# Minibinder substitutions against the Chb operon repressor

The binder covered a mostly helical surface of the Chb operon repressor from Gammaproteobacteria, where aromatic side chains lay between acidic and basic patches. It was a 70-residue minibinder that presented its second and third helices to this surface. All structures and outcomes here came from computation, and none was measured in an experiment.

Target sequence, possibly one domain of the protein: MSDNRISLSANDVKLIREQDFFNCKDFHLFIYNKVESATGLHQHDYYEFTIVLSGKCYQEINGKRVLLERGDFVFIPIGSYHQSFYEFGATKIFNVAVSKAFFEEHYLQQLPRCFVASQAYSLRSEFLAYIESVVSSPQFREDDFAEFLETLTFYVISRIRHYKEENDGGDDIPQWLKNTLAGMHDKAMFGEKALANMVALSGKTQEYLTRAMRRYYHKTPMQVINEIRINFAKTQLEVTNYSVSDIAFDSGYGDVSLFIKNFKRLTDVTPGNYRKKCYGPL

Starting binder: MTQKEAVEILRRLGDENGPEIKSLMDLAIEAVRDVAKGMAPDAEPSPPQDLFFLSLLAAALRAVRRHRAR

Here is the predicted structure of the unmutated complex.
Amino acid sequence: MSDNRISLSANDVKLIREQDFFNCKDFHLFIYNKVESATGLHQHDYYEFTIVLSGKCYQEINGKRVLLERGDFVFIPIGSYHQSFYEFGATKIFNVAVSKAFFEEHYLQQLPRCFVASQAYSLRSEFLAYIESVVSSPQFREDDFAEFLETLTFYVISRIRHYKEENDGGDDIPQWLKNTLAGMHDKAMFGEKALANMVALSGKTQEYLTRAMRRYYHKTPMQVINEIRINFAKTQLEVTNYSVSDIAFDSGYGDVSLFIKNFKRLTDVTPGNYRKKCYGPL
Amino acid sequence: MTQKEAVEILRRLGDENGPEIKSLMDLAIEAVRDVAKGMAPDAEPSPPQDLFFLSLLAAALRAVRRHRAR
């Protein structure tokens, strides 16, 4: 079957850069009370979330369409391609861009490992009215409302995390094992001495950890470590322009060929092709 | 930091700093509850939850400091 996958390059998808907006601030805002045009396909070198205050928005993100209604939002990380289609004349949106440096310092570690850019998330209805009232204030500006924007960004992230926990459901997996796996998502932990770090973090013997891993995850500790490493690498491929070699090293592999082999085994594609399917070459 | 401790600090900040800050702290409290859903209020948080609570509290304290300076 001829693959109709479009090979996107940086020249084919418009990059909107932080420096192209007025004022290099931590937050940049777009509030559009009656949308009259769609956007073209683009990417940006900053982080962004878009909240629909009224009307409807279809977003195409990395080739997948998602419907947004009042109270819904999407979060667009660096490296995603997207465009928006609006119910013209009826749609109000609140678009918050967060600088790369500020987001990575304060928020990036807060995103869950299962984050999906092409997923709609929802605010709670009781807080939507509050958010709308702040945004509608005549004095609303980035500089005067930085604290609101910081808190709102934490809330947006909490909604993403809440969605993950609601939709994954609880197993009877012991809390110590969940905590061990959560702690392994640190580069210092899943790097060179990952197995020893995991055993130490668990507070159990290696044999006990191995039995628990097999019982609840049906995998060995090293299999789980490799999954953690590859999931980290997937996130890096999605949200950065770092080379495949740099990502391999940052993921705990000392051998790029081994990284590529494991990545392909776990994802069925090479890291380069994974990036092309999500973001295109950068 | 536990969910109970985070919520109590945020509530106090809201109660002590007027209605604008109160509304902001209510939003922050909801963020804490989202992250801690299903846990007892005094349960030990996971490391990622603990980091979230501490980071959010730092932002809340910055918000109060800036509000008082007005």
């Amino acid at each position: 079957m001829s693959d109709n996958r479009i090979s996107l390059s940086a020249n084919d998808v418009k990059l909107i850069r932080e420096q192209d907006f007025f004022n290099c601030k931590d937050f940049h805002l777009f509030i559009y009370n009656k949308v009259e045009s769609a956007t073209g396909l683009h990417q940006h070198d900053y982080y962004e979330f878009t909240i629909v205050l009224s009307g409807k928005c279809y977003q195409e993100i990395n080739g997948k369409r998602v419907l947004l209604e009042r109270g819904d939002f999407v979060f667009i990380p660096i490296g995603s391609y997207h465009q928006s289609f609006y119910e013209f004349g009826a749609t109000k949106i609140f678009n918050v861009a967060v600088s790369k440096a500020f987001f990575e310092e304060h928020y990036l570690q807060q995103l869950p490992r299962c984050f999906v850019a092409s997923q709609a998330y929802s605010l709670r209805s009781e807080f939507l009215a509050y958010i709308e009232s702040v945004v509608s204030s005549p004095q609303f500006r980035e500089d005067d409302f930085a604290e609101f924007l910081e808190t709102l960004t934490f809330y947006v992230i909490s909604r993403i995390r809440h969605y993950k926990e609601e939709n994954d459901g609880g197993d009877d997996i012991p809390q110590w094992l969940k905590n061990t796996l959560a702690g392994m998502h640190d580069k210092a932990m899943f790097g060179e001495k990952a197995l020893a770090n995991m055993v130490a973090l668990s507070g159990k013997t290696q044999e006990y950890l191995t039995r628990a891993m097999r019982r609840y995850y049906h995998k060995t500790p090293m299999q789980v470590i490799n999954e953690i490493r590859i999931n980290f690498a997937k996130t890096q491929l999605e949200v950065t322009n770092y080379s495949v070699s740099d990502i391999a090293f940052d993921s705990g592999y000392g051998d790029v060929s081994l990284f590529i082999k494991n990545f392909k085994r776990l994802t069925d594609v090479t890291p380069g092709n994974y990036r092309k399917k999500c973001y295109g070459p950068l | 930091m536990t969910q109970k401790e985070a919520v109590e600090i945020l509530r106090r900040l809201g109660d002590e700093n007027g209605p604008e800050i109160k509304s902001l702290m209510d939003l922050a409290i909801e963020a804490v509850r989202d992250v801690a859903k299903g846990m007892a209020p005094d349960a030990e948080p996971s490391p990622p939850q603990d980091l979230f609570f501490l980071s959010l509290l730092a932002a809340a304290l910055r918000a109060v400091r800036r509000h008082r300076a007005r």

A script chose the substitutions, all in the binder. Each mutant was built from and compared with the baseline, the best design up to that point.

## 1. D34T and Q49E

Binder D34, on helix 2, formed salt bridges with target R124 and R159, hydrogen-bonded to S158 and lay against H162. Binder Q49, on helix 3, grazed target R161.

Predicted binding was reduced. The pose shifted, and T34 kept only packing against target S158 and H162, while E49 still grazed R161. Removing a carboxylate from between two arginines was the likelier cause.

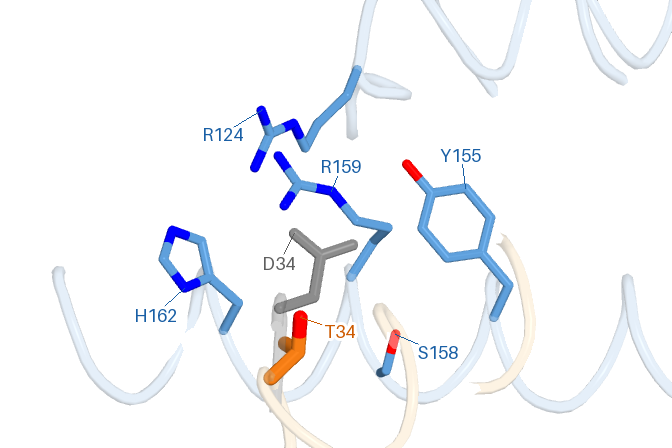
D34T beside target R124, S158, R159 and H162, with the old side chain gray, the new one orange and target residues blue. Here and below, any dashes link polar atoms that lie close in one sampled model; the text goes by what most predictions agree on, which may be fewer bonds.

## 2. L27F and E30Q

On helix 2, binder L27 nestled among target F127, Y130, T151 and Y155. Binder E30 lay against target F127 and Y155 and paired with R124.

This mutant was a far poorer predicted binder and had no reliable pose. Phenylalanine may have crowded the aromatic cluster, and glutamine could not supply the charge for a salt bridge.

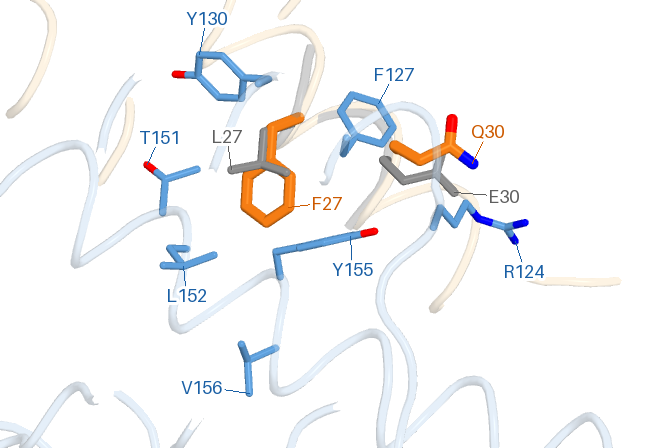
L27F and E30Q on the baseline's pose, with target R124, F127, Y130 and Y155.

## 3. D34E and L51F

Binder D34 bridged target R124 and R159, whereas L51, on helix 3, only brushed target Q109 and Q110.

The pair was expected to reduce affinity sharply, and the complex could not be modelled with confidence. Glutamate kept the charge but may have reached too far, or the phenyl ring may have suited the polar glutamines badly.

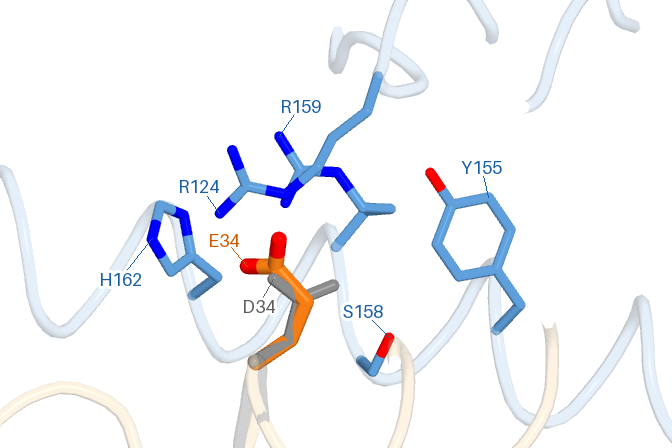
D34E on the baseline's pose, with target R124, S158 and R159.

## 4. L24D and A63S

Binder L24, on helix 2, rested against target E147, F148 and T151. Binder A63, on helix 3, also touched target E147.

Predicted binding was greatly reduced, with no dependable placement. Aspartate probably traded nonpolar packing for repulsion from target E147, although the milder serine substitution could have contributed.

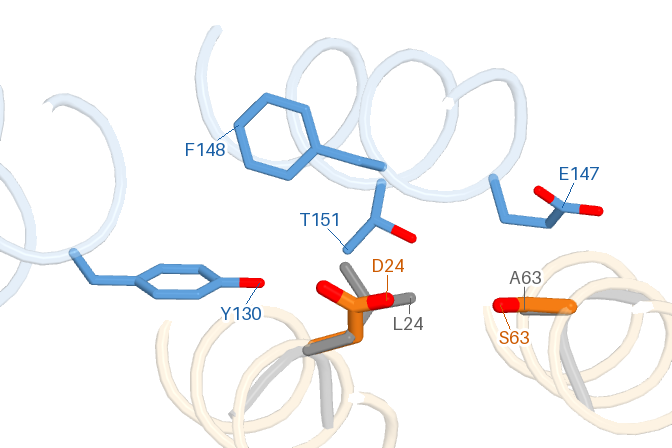
L24D and A63S on the baseline's pose, with target E147, F148 and T151.

## 5. D26G and E30W

Binder D26, on helix 2, made slight contact with target F127. Binder E30 covered the same ring and held the salt bridge to target R124.

These substitutions were expected to hurt badly, and the pose became uncertain. Glycine tends to destabilize helices, and tryptophan was bulky and uncharged. As in mutant 2, losing the acid at position 30 may have mattered.

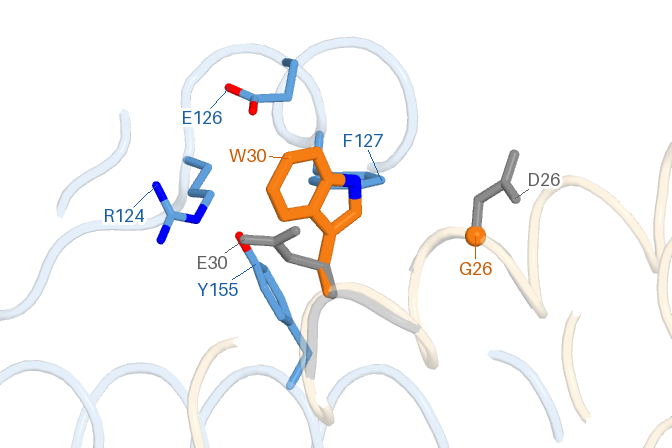
E30W and D26G on the baseline's pose, with target R124, E126, F127 and Y155.

## 6. Q49E and L51H

Both binder residues sat at the rim of the interface, Q49 just reaching target R161 and L51 just reaching target Q109 and Q110.

The mutant was a better predicted binder and became the baseline, carrying both substitutions forward. H51 hydrogen-bonded to both target glutamines and packed against Q109, while E49 still only skimmed R161. A polar side chain plausibly suited the amides better than leucine, but neither substitution was tested alone.

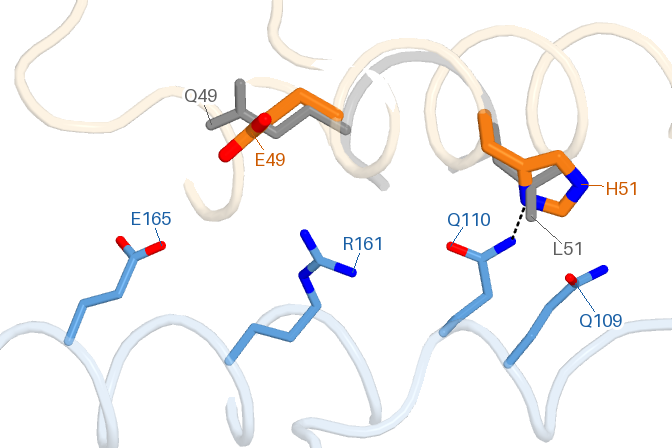
L51H and Q49E with target Q109, Q110 and R161.

## 7. E20A and A31I

On helix 2, binder E20 lightly touched target Y130, and A31 sat against target Y155.

Predicted binding fell steeply. I31 contacted target F127, T151 and Y155, and A20 brushed Q139 and D144. The pose moved, separating binder S23 from target Y130, L24 from T151 and L27 from Y155, and bringing binder K37 near the like-charged target R124. Despite some new contacts, the branched isoleucine may have wedged the helix out of place.

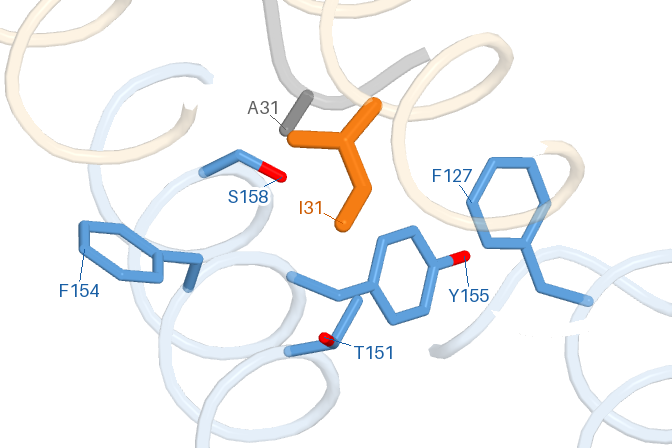
A31I with target F127, T151 and Y155.

## 8. A28D and L56F

Binder A28, on helix 2, lay at the edge of contact with target T151. Binder L56, on helix 3, leaned on target F154.

A large loss of affinity was expected, and no trustworthy pose emerged. Aspartate may have been partly buried without a partner, and phenylalanine may have needed more room than leucine.

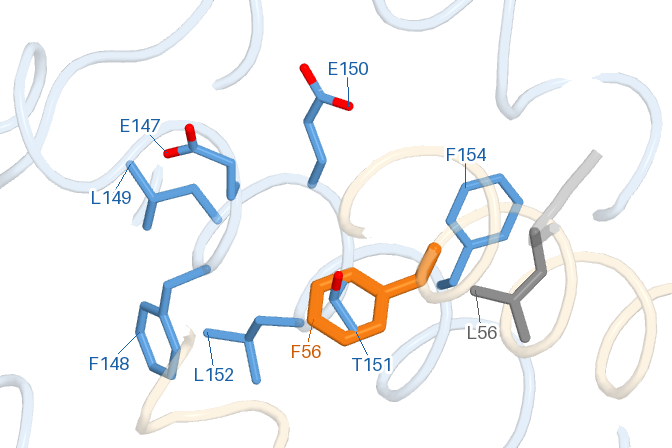
L56F on the baseline's pose, with target E150, T151 and F154.

## 9. P48K and H51S

Binder P48, early in helix 3, grazed target Q110 and R161. Binder H51 hydrogen-bonded to target Q109 and Q110.

The pair was expected to enhance affinity, so K48 and S51 joined E49 in the new baseline. S51 kept only the hydrogen bond to target Q110, and K48 sat near the like-charged target R161. These contacts did not explain the gain, though replacing proline might have altered the start of the helix.

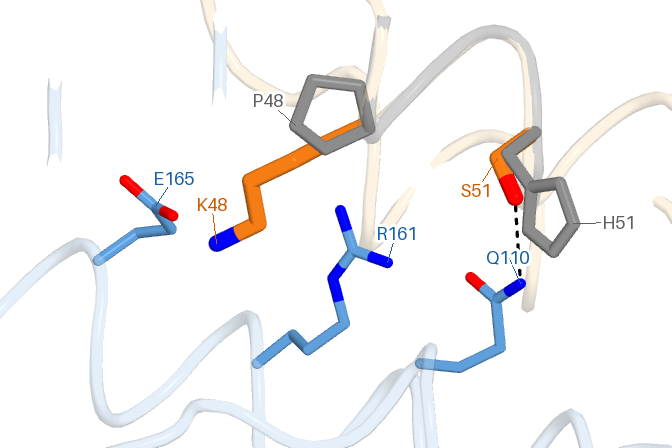
P48K and H51S with target Q110, R161 and E165, the previous binder laid onto the mutant's pose.

## 10. S51R and R70K

Binder S51 hydrogen-bonded to target Q110, and the terminal binder residue R70 formed a salt bridge with target E147.

The result was a poorer predicted binder. R51 hardly reached the target glutamines, and K70 found no stable partner. As the pose shifted, binder D34 gained a hydrogen bond to target H162, but binder L24 left target E147 and binder R66 lost its bridge to target E150. The lost polar contacts probably outweighed the gain.

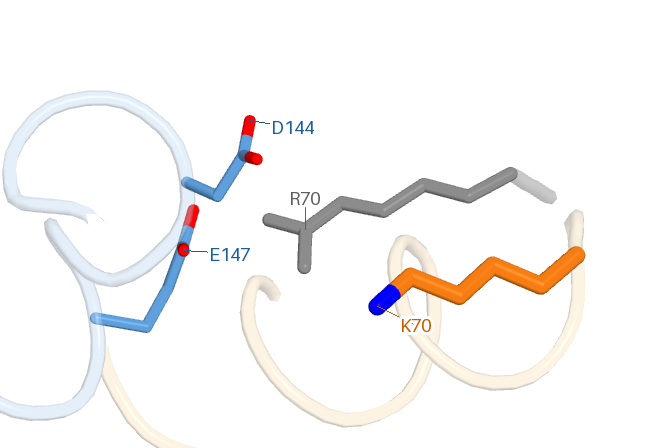
R70K with target D144 and E147.

## 11. L56F and R65I

On helix 3, binder L56 packed against target F154, and R65 lay along target Y279.

Predicted binding was much reduced, and the binder could not be placed reliably. Crowding at position 56 was again possible, but the shorter isoleucine may also have failed to reach the tyrosine.

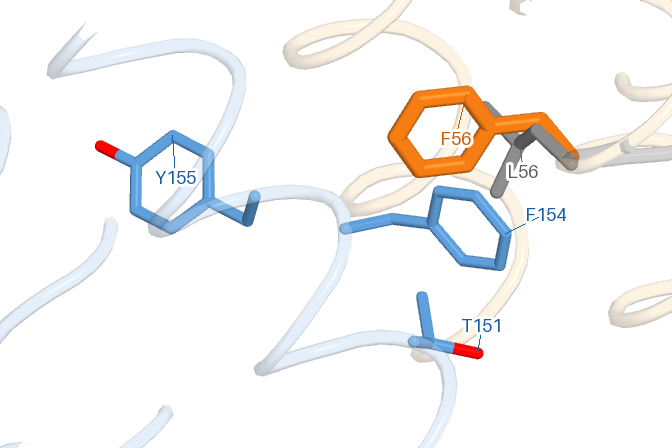
L56F on the baseline's pose, with target T151, F154 and Y155.

## 12. K37E and A63E

Binder K37, in the loop after helix 2, touched target H162 and paired with E166. Binder A63 sat against target E147.

The substitutions were expected to hurt severely, leaving no credible pose. Each put a carboxylate where it would face a target glutamate, so repulsion at either site was a reasonable explanation.

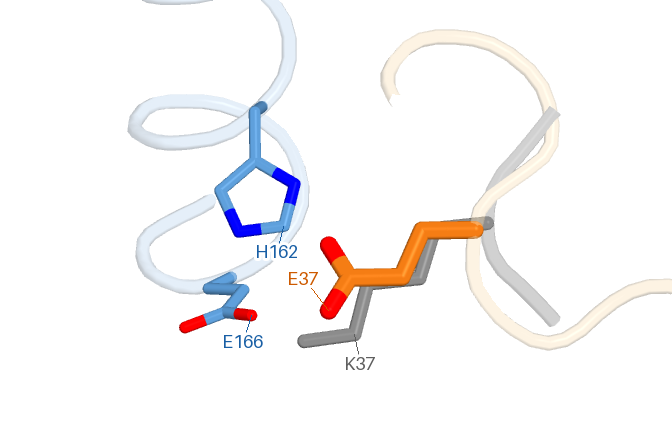
K37E on the baseline's pose, with target H162 and E166.

## 13. A31M and K37L

Binder A31 fitted against target Y155, while binder K37 held its salt bridge to target E166.

This was a much poorer predicted binder, with an unresolved pose. Methionine may have been too large for the alanine's space, and leucine could not replace the lysine's charge.

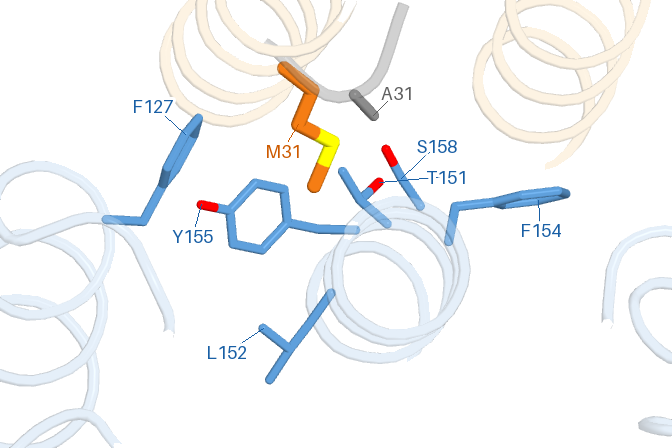
A31M with target F127, T151, F154 and Y155.

## 14. A31E and L56F

Binder A31 and L56 contacted neighboring target rings, Y155 and F154 respectively.

The mutant was expected to reduce affinity considerably. E31 nevertheless formed salt bridges with target R124 and R159 and a hydrogen bond to S158, and F56 still touched F154. However, binder L24 and L27 both lost target T151, L27 lost Y155, and binder E20 approached the like-charged target E147. The new polar contacts apparently did not repay the disrupted packing.

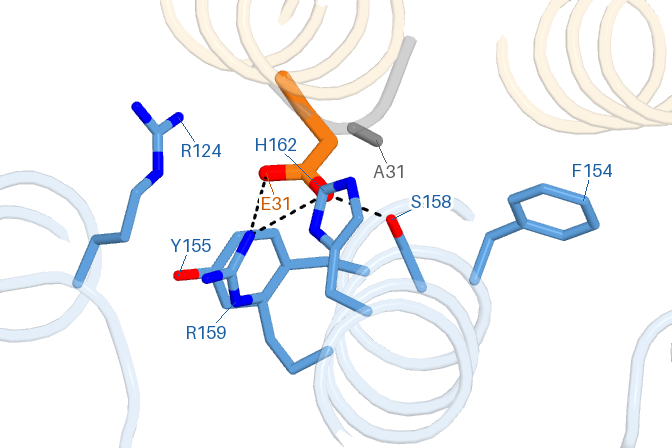
A31E with target R124, Y155, S158 and R159.

## 15. K37Y and F52L

Binder K37 paired with target E166. Binder F52, on helix 3, spread across target Q110, F154 and S158.

Predicted binding dropped heavily, and no convincing pose was found. Tyrosine lacked the positive charge, like the other replacements at position 37, and leucine probably covered less surface than the phenyl ring.

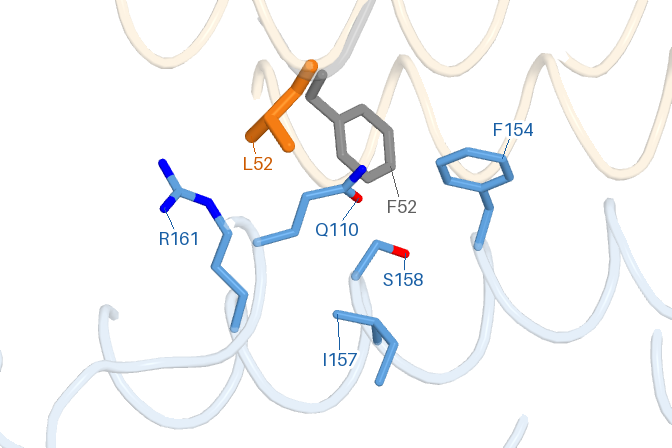
F52L with target Q110, F154, S158 and R161.

## The resulting design

Mutant 9 was the best overall, differing from the start by P48K, Q49E and L51S. It was a far better predicted binder than the starting design, with a confidently modelled interface.

Final binder: MTQKEAVEILRRLGDENGPEIKSLMDLAIEAVRDVAKGMAPDAEPSPKEDSFFLSLLAAALRAVRRHRAR

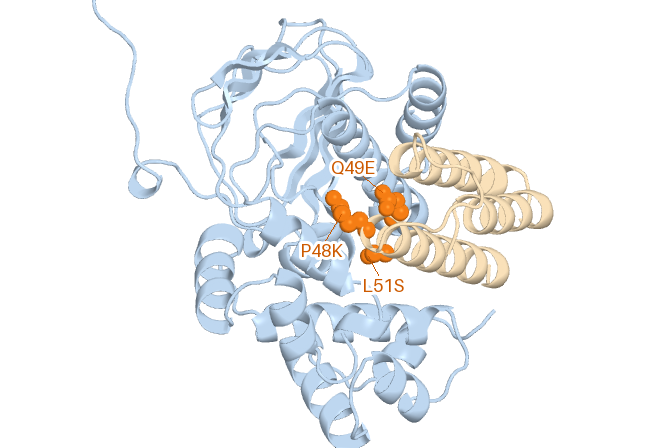
The whole final complex, with the target pale blue, the binder pale orange and side chains that differ from the start as orange spheres.

## What the predictions favored

Because substitutions always came in pairs, preferences at single positions remained inferences. The predictions favored a snug nonpolar core: binder L24 and L27 on the target patch from F127 to Y155, a small A31 against target Y155, and binder F52 and L56 around target F154. Every mutant that enlarged position 27, 31 or 56 was a much poorer predicted binder.

Around this core, the models favored complementary charges. Binder E30 and D34 faced target R124 and R159, binder K37 faced target E166, and binder R62, R66 and R70 faced the acidic patch containing target E147 and E150. Removing those charges, or adding acids at binder positions 24, 28, 37 or 63, looked best avoided.

The predicted gains came from the rim at binder positions 48, 49 and 51. There the favored combination was lysine, glutamate and a compact polar residue able to hydrogen-bond to target Q110.